# Editing an antibody against coenzyme F420H(2) oxidase

Target, coenzyme F420H(2) oxidase (FprA) of Methanobrevibacter arboriphilus, possibly a single domain: VTIVYDTMHYSTQKMAHEIAEGIMAEGYDVEMFFLHEDERSEIVKSILDSKAIAIGAPTINDEPYPSIGDLMYYLKGLRFERTGIKRKAVTFGSMGGKGGTPASLGKDLGEYGFDVVDTCEVYYVPDEEENKACFKLGQKLVEEAKKI

Starting antibody Fv: VH: QVQLVQSGAEVKKPGASVKVSCKASGYTFTHYYIHWVRQAPGQGLEWMGRINPSSGSTKYAPRLQDRVTMTRDTSTSTVYMELSSLRSEDTAVYYCARVYYGSGSFDYWGQGTTVTVSS VL: DVVMTQSPLSLPVTLGQPASISCKSSQSLVYSDGNTYLNWFQQRPGQSPRRLIYKVSNRDSGVPDRFSGSGSGTDFTLKISRVEAEDVGVYYCMQGTHFPYTFGQGTRLEIK

Predicted starting complex, target first:
């Protein structure tokens, strides 16, 4: 399972960690990528080798963050709908206002050939209940991926 | 409690290699990038590279990329940095450091490993 | 490579007086995600470096509030409002926006 995220605040990274814990609790390996630190080619290779992905980003001024947009554009060009495998996906993110980044990313991933099974969005910093929701999101992602 | 514990001091001759270990504890090892930074005697800090322990992916400073290799062992939560073709200029204290939030934001550092290169 | 230039390189200060350290980068440190990855580290004599400030102005846990960071773009400042004896050491700025990551030369803070 591949997790890719960008963050303006620590909150999105914390969500990525909780999703990863949920995946690992089901006995599966996770490769995690922070967009600033990792090369896009390494990220795409990991996605191509995975049945399931999680993509997260914060919302700025009610819009998705530009760096994640570059990755999404690249994924669009790879035409995942032609692989014959409908990979599972979740989206996640933190917000300081209106939000909506996870839903927007989910819509785009669906158009690119992914089966988006759920989203998770929190206000600022995830509380205890929101951390549990992210953990369960990771478990759900694996459960759905097993159906492939 | 987060800890990064490094292997002991090394004395090497020019042309040899050194492999320094950094064992992580107190957190989920694969969640955090590990960077290596060195400090020659009386000098400042030099970034050497980093490893993504979840994937094993590495990125090295261009001046060192031909001589440095970073690896990890997830079963022991340990990162390794190997520097080959050692020169006297490689005499330094070598640190591993964890990145929690953002690039270069090293929140925990190892205790340092002194590597001395002398004939 | 992005050059990080600190000034002064040596900073003798009287106890209880303020101190200010400048760090200038050869390129903007604003990354495409909107973050500015400018960090400050303290290295006390004989110790590993310790993070003080991340992302320009965010003070790390356990760092006294007499330390503050400010700046934007290419010009950054670390201030100590009232220097105490335990503040002796070398201070480094560091950028994580551009590959490869680079440090300033260091500023040695000493008590007069």
């Amino acid at each position: 399972v591949t997790i890719v995220y960008d963050t303006m605040h620590y909150s999105t990274q914390k969500m990525a960690h909780e999703i990863a814990e949920g995946i690992m609790a089901e006995g599966y390996d996770v490769e995690m990528f922070f967009l600033h630190e990792d090369e896009r080619s390494e990220i795409v290779k990991s996605i191509l080798d995975s049945k399931a992905i999680a993509i997260g980003a914060p919302t700025i001024n009610d819009e998705p963050y530009p760096s994640i947009g570059d990755l999404m554009y690249y994924l669009k060009g790879l035409r995942f709908e032609r692989t014959g495998i409908k990979r599972k996906a979740v989206t996640f993110g933190s917000m300081g206002g209106k939000g909506g980044t996870p839903a927007s990313l989910g819509k785009d991933l669906g158009e690119y050939g992914f089966d988006v099974v759920d989203t998770c969005e929190v206000y600022y910093v995830p509380d205890e209940e929101e951390n549990k929701a992210c953990f369960k999101l990771g478990q759900k992602l694996v459960e759905e991926a097993k159906k492939i | 409690q987060v800890q990064l514990v490094q292997s002991g001091a090394e004395v090497k001759k020019p042309g040899a290699s050194v492999k320094v270990s950094c064992k992580a504890s107190g957190y989920t090892f694969t969640h955090y990038y590990i960077h290596w930074v060195r400090q020659a005697p009386g000098q400042g800090l030099e970034w050497m590279g980093r490893i993504n322990p979840s994937s094993g992916s590495t990125k090295y400073a261009p001046r060192l990329q031909d001589r440095v290799t970073m690896t990890r062992d997830t079963s022991t939560s340990t990162v390794y940095m190997e520097l080959s073709s050692l020169r006297s200029e490689d005499t330094a204290v070598y640190y591993c450091a964890r990145v929690y939030y953002g690039s270069g934001s090293f929140d925990y550092w190892g205790q340092g490993t002194t590597v001395t290169v002398s004939s | 490579d992005v050059v990080m230039t600190q000034s002064p390189l040596s900073l003798p200060v009287t106890l209880g007086q303020p101190a200010s350290i400048s760090c200038k980068s050869s390129q903007s440190l604003v990354y495409s995600d909107g973050n500015t990855y400018l960090n400050w580290f303290q290295q006390r004599p004989g110790q590993s470096p310790r993070r003080l400030i991340y992302k320009v102005s965010n003070r790390d846990s356990g760092v006294p509030d007499r330390f503050s960071g400010s700046g934007s773009g290419t010009d950054f400042t670390l201030k100590i409002s009232r220097v105490e004896a335990e503040d002796v050491g070398v201070y480094y700025c560091m950028q994580g926006t551009h590959f490869p990551y680079t440090f300033g030369q260091g500023t040695r803070l000493e008590i007069k």

The target site combines acidic residues (E21, E31, E37, D38, E39) with aromatic and hydrophobic ones (M8, Y10, H17, M32, F33, F34, H36). Binder residues are marked heavy or light, and numbering runs sequentially along each chain. Every structure and binding effect here is computed, not measured. Each mutant is built from, and compared with, the incumbent, the best design so far.

## 1. Heavy K59V and light N35E/T97N

Heavy K59 forms a salt bridge with target E39. Light N35 contacts target M8 and the T7 backbone, while light T97 grazes target H36. What do these edits do to predicted affinity?

They lower it sharply, leaving no reliable binding pose. Removing a positive charge and adding a negative one probably suits this acidic site poorly, though no single edit can be blamed.

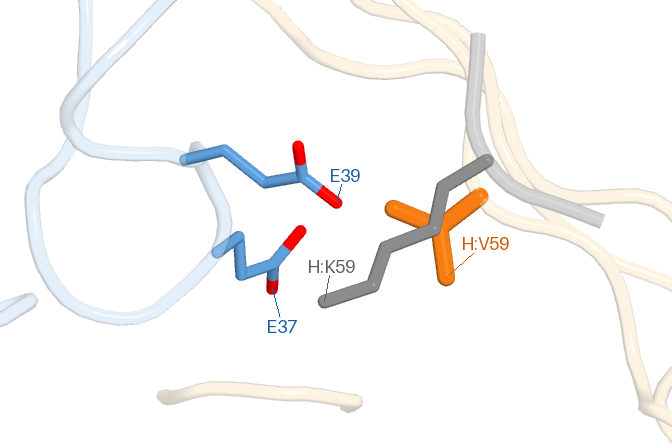
Heavy K59V near target E37 and E39, with the old side chain gray, the new one orange and target residues blue. The close-ups each come from a single predicted structure, whose polar contacts are dashed; only those that persist from model to model count as bonds in the text.

## 2. Heavy V99S/Y100G/G102Y/S103F

In CDR-H3, V99 has no steady partner, Y100 hydrogen-bonds to target Y10 and Q13, G102 brushes target F34, and S103 hydrogen-bonds to target H36 and E37. Would rewriting all four be a step backward?

No, it is a slight predicted step forward, and this mutant becomes the incumbent. Heavy S99 and G100 make no steady contact, but heavy Y102 rests against target Y10, and heavy F103 covers target F34, H36 and E37. Aromatic packing may just outweigh the lost hydrogen bonds, including those from light Y31 and N35.

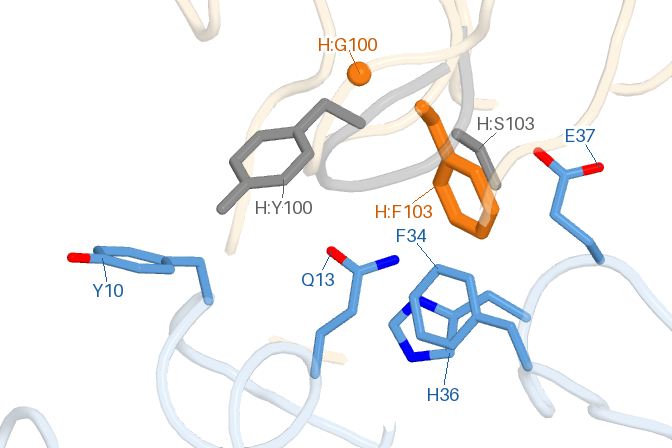
Heavy Y100G/S103F with target Y10, Q13, F34, H36 and E37.

## 3. Heavy Y33N and light N35W

Heavy Y33 lies against target F34, E37 and D38, hydrogen-bonding to D38 and the F34 backbone. Light N35 only skims target M8. In your opinion, do these edits push affinity up or down?

Down, the prediction says, with no dependable pose. Asparagine probably cannot match the tyrosine's reach and packing, although the bulky tryptophan may also interfere.

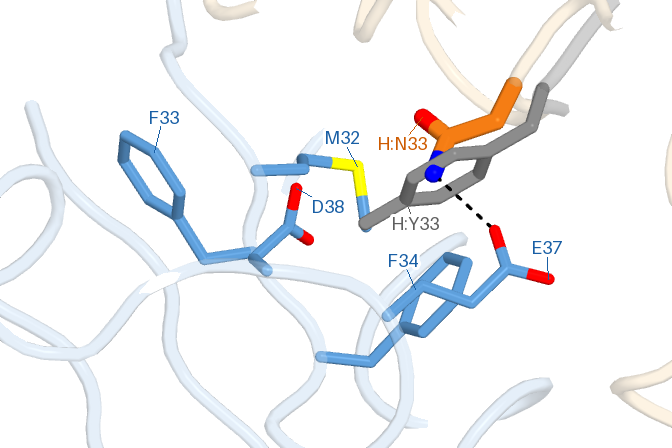
Heavy Y33N with target M32, F33, F34, E37 and D38.

## 4. Heavy Y102W/F103D

Heavy Y102 touches target Y10, and heavy F103 sits against target F34, H36 and E37. What does this pair do to affinity?

It lowers predicted affinity. Heavy W102 spreads over target H9, Y10 and Q13, but heavy D103 finds no stable partner. Trading a ring for a carboxylate near target E37 is the likelier cost, though this mutant cannot separate the edits.

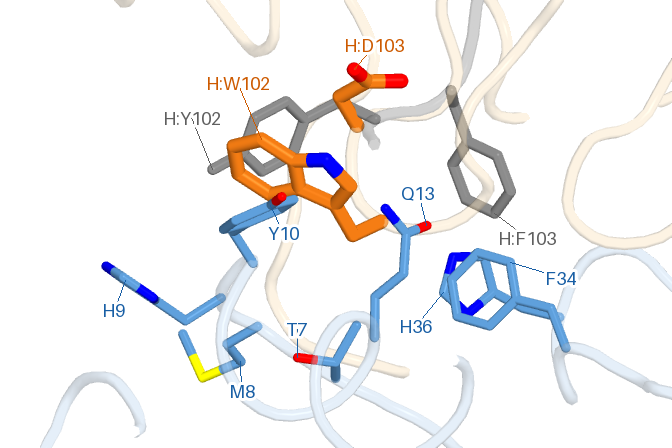
Heavy Y102W/F103D with target residues including H9, Y10, Q13, F34 and H36.

## 5. Heavy S99F/F103D/G104S

Of these loop residues, only heavy F103 steadily touches the target, at F34, H36 and E37. Would this mutant set the binder back?

Yes, predicted binding worsens greatly, and the pose becomes too uncertain to read. Heavy F103D is again a suspect, while the larger side chains at 99 and 104 might distort the loop.

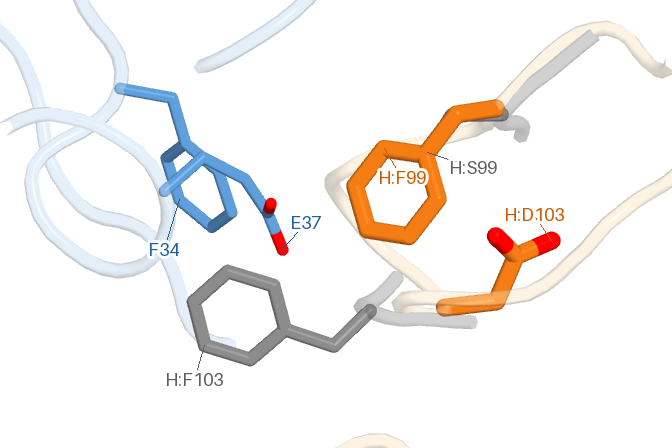
Heavy S99F/F103D near target F34 and E37, with the old binder laid onto the new pose.

## 6. Light F99R

Light F99, in CDR-L3, has no lasting contact with the target. Which way do you think arginine moves affinity?

Up, by prediction, and this mutant becomes the incumbent. Light R99 forms a salt bridge with target E37. A long, positive side chain apparently reaches the acidic patch from a position that has no contact to lose.

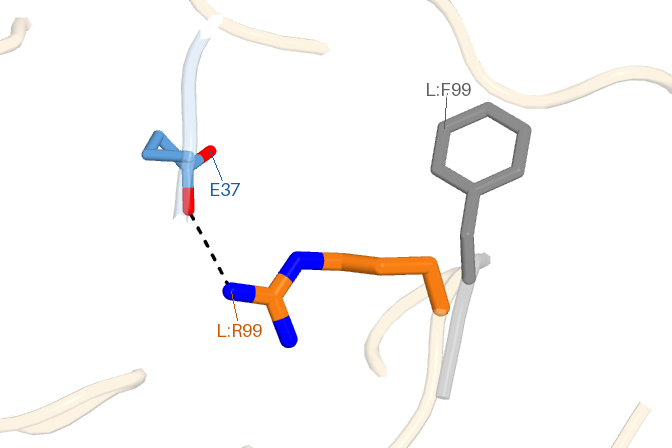
Light F99R with target E37.

## 7. Light D33Y/R59L

Light D33, in CDR-L1, rests on target M8, while light R59, in CDR-L2, has no steady target partner. What do these edits do to affinity?

Nothing meaningful; predicted affinity holds steady, and the incumbent stays. Light Y33 hydrogen-bonds to target D6 and lies against D6, T7, M8 and Y65. Elsewhere, heavy H31 and K59 lose hydrogen bonds to the target backbone, so gains and losses may cancel.

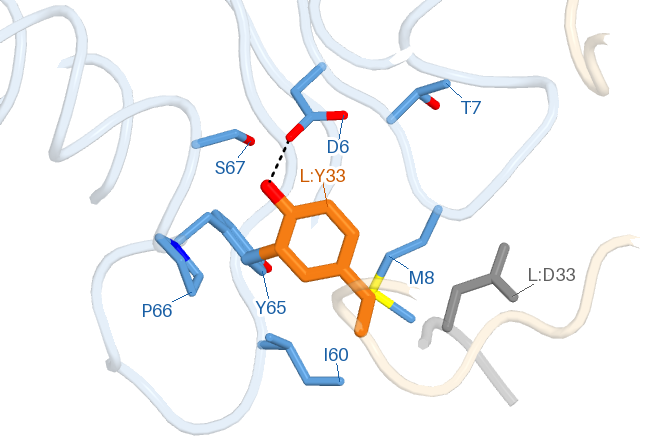
Light D33Y with target residues including D6, T7, M8 and Y65.

## 8. Heavy H31R

Heavy H31, in CDR-H1, nestles against target H17 and M32 and hydrogen-bonds to H17 and E21. Would arginine be a step backward?

Yes, modelled binding worsens severely, and no trustworthy pose remains. Although arginine could in principle pair with target E21, this spot seems to depend on the fit of histidine's compact ring.

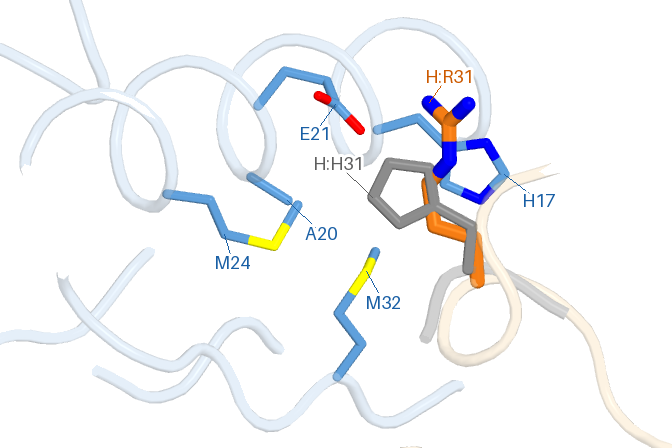
Heavy H31R with target H17, A20, E21, M24 and M32.

## 9. Heavy Y102W

In the incumbent, heavy Y102 only grazes target Y10. Would you expect tryptophan to push affinity up or down?

Predicted affinity goes up, making this the new incumbent. Heavy W102 hydrogen-bonds to the backbone of target M8, plausibly through its indole NH. This also points to heavy F103D as the liability in mutant 4, although that mutant lacks light R99.

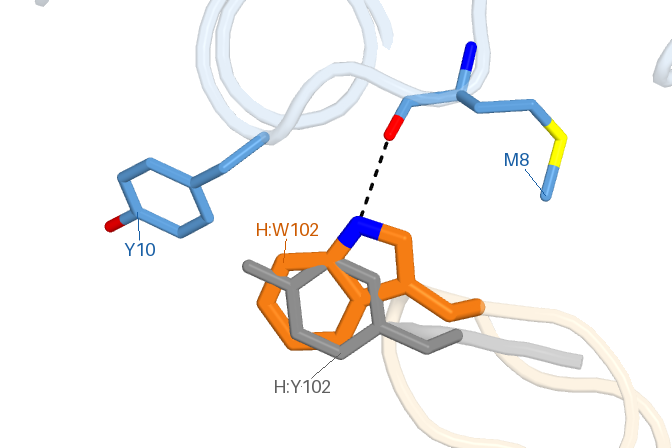
Heavy Y102W with target M8 and Y10.

## 10. Light D33Y/R59L

With heavy W102 in place, light D33 just brushes target M8, and light R59 still has no steady target contact. What does this pair do to affinity now?

Computed affinity is about the same, so the incumbent stays. Light Y33 again engages target D6, T7, M8 and Y65, but heavy F103 and light Y37 lose their packing against target M8. The mutant seems to exchange contacts without net benefit.

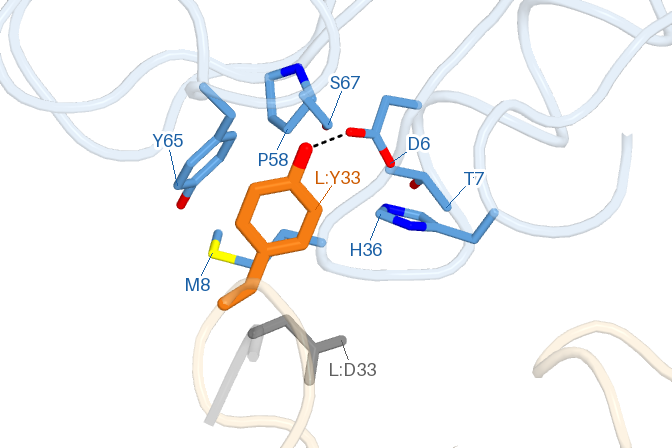
Light D33Y with target residues including D6, T7, M8, H36 and Y65.

## 11. Heavy S54M/F103L

Heavy S54, in CDR-H2, touches target E31 and hydrogen-bonds to the M32 backbone. Heavy F103 lies against target M8, F34 and H36. Would these edits lose ground?

Yes, predicted binding is far weaker, with no convincing pose. Methionine lacks serine's hydroxyl and may crowd its spot, while leucine gives up a flat aromatic face. Either or both could be responsible.

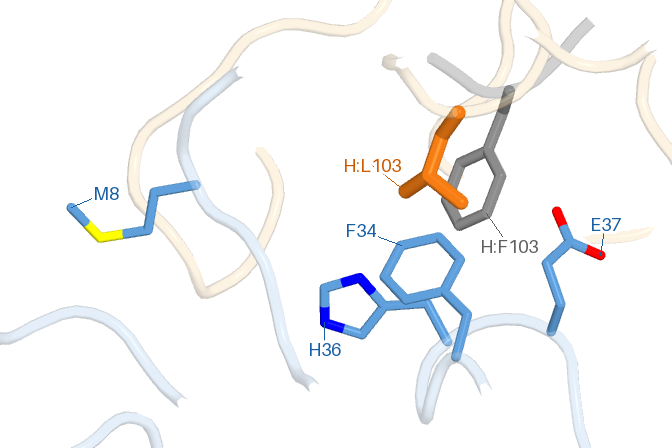
Heavy F103L with target M8, F34, H36 and E37.

## 12. Heavy G100Y and light K55E

Heavy G100 lightly touches target Q13, and light K55 has no persistent target contact. In your view, does affinity rise or fall?

It is predicted to fall steeply, and the binder cannot be placed reliably. Tyrosine fits at heavy 100 in the starting design, but may not in the rebuilt loop. The charge reversal may also be unwelcome near an acidic target.

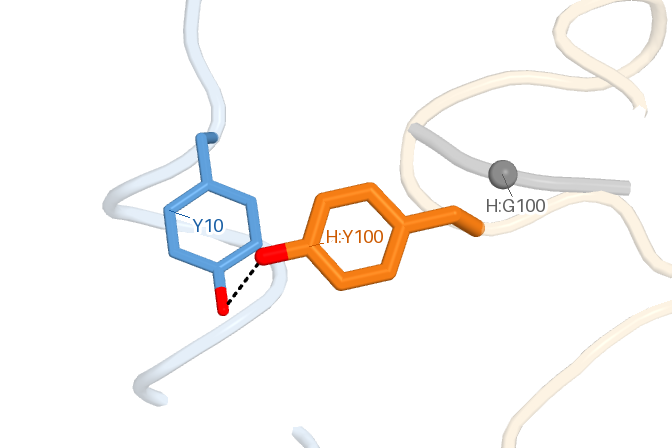
Heavy G100Y with target Y10.

## 13. Light D33Y/N35K

Light D33 and N35 both make glancing contact with target M8. What does replacing them do to affinity?

It lowers computed affinity. Light Y33 hydrogen-bonds to target D6, and light K35 to the target M8 backbone, but heavy K59 loses its salt bridge with target E39. Since light D33Y is neutral alongside R59L, the lysine is the likelier cause, perhaps by shifting the binder.

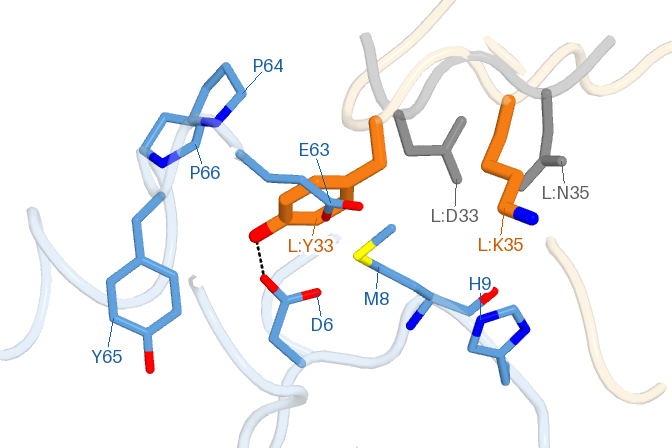
Light D33Y/N35K with target residues including D6, M8, E63 and Y65.

## 14. Heavy S105G and light N35K

Heavy S105, in CDR-H3, has no steady target partner, and light N35 skims target M8. Would this pair be a step backward?

Yes, predicted binding worsens. Light K35 merely grazes target M8 and Y65, while heavy Y101 and F103 lose their packing against target Y10 and F34, respectively. The lysine is again suspect, though glycine could also loosen the loop.

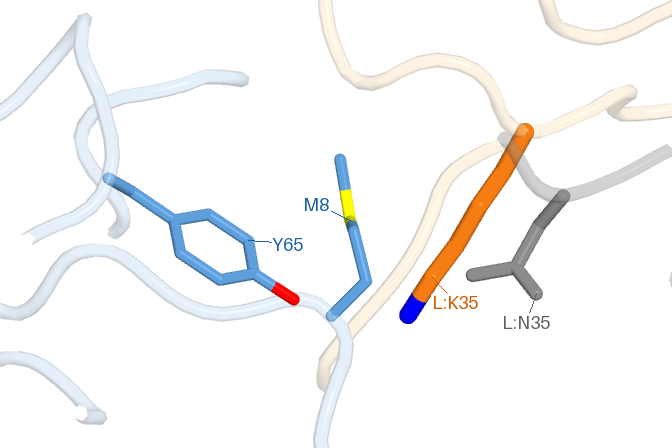
Light N35K with target M8 and Y65.

## The best design and what the target wants

The best design overall is mutant 9: VH: QVQLVQSGAEVKKPGASVKVSCKASGYTFTHYYIHWVRQAPGQGLEWMGRINPSSGSTKYAPRLQDRVTMTRDTSTSTVYMELSSLRSEDTAVYYCARSGYWFGSFDYWGQGTTVTVSS VL: DVVMTQSPLSLPVTLGQPASISCKSSQSLVYSDGNTYLNWFQQRPGQSPRRLIYKVSNRDSGVPDRFSGSGSGTDFTLKISRVEAEDVGVYYCMQGTHRPYTFGQGTRLEIK

It carries heavy V99S/Y100G/G102W/S103F and light F99R. It is predicted to bind far better than the starting design, with moderate confidence in the modelled interface.

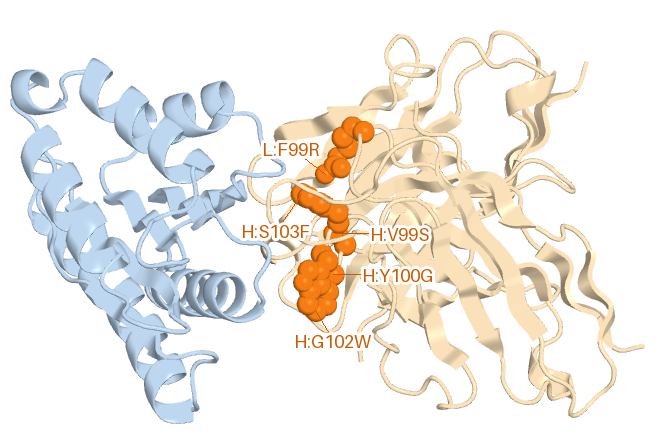
The whole final complex, with the target pale blue, the binder pale orange and side chains that differ from the start as orange spheres.

The predictions favor keeping the original heavy-chain anchors: H31 against target H17 and E21, Y33 against target F34 and D38, small polar N52 and S54 along the target M32 backbone, and positive R50 and K59 facing target E37 to E39. Among these, only heavy H31 is tested alone.

They also favor arginine at light 99 to pair with target E37, and tryptophan at heavy 102 to reach the target M8 backbone, each supported by a single edit. Phenylalanine at heavy 103 appears to suit target M8, F34 and H36, though that evidence comes from combined edits.

The predictions disfavor arginine at heavy 31 and, less conclusively, new acidic residues and larger side chains at light 35. Tyrosine at light 33 adds contacts without a predicted gain. Even on this acidic surface, added positive charge seems to help only where it reaches a carboxylate without disturbing an existing fit.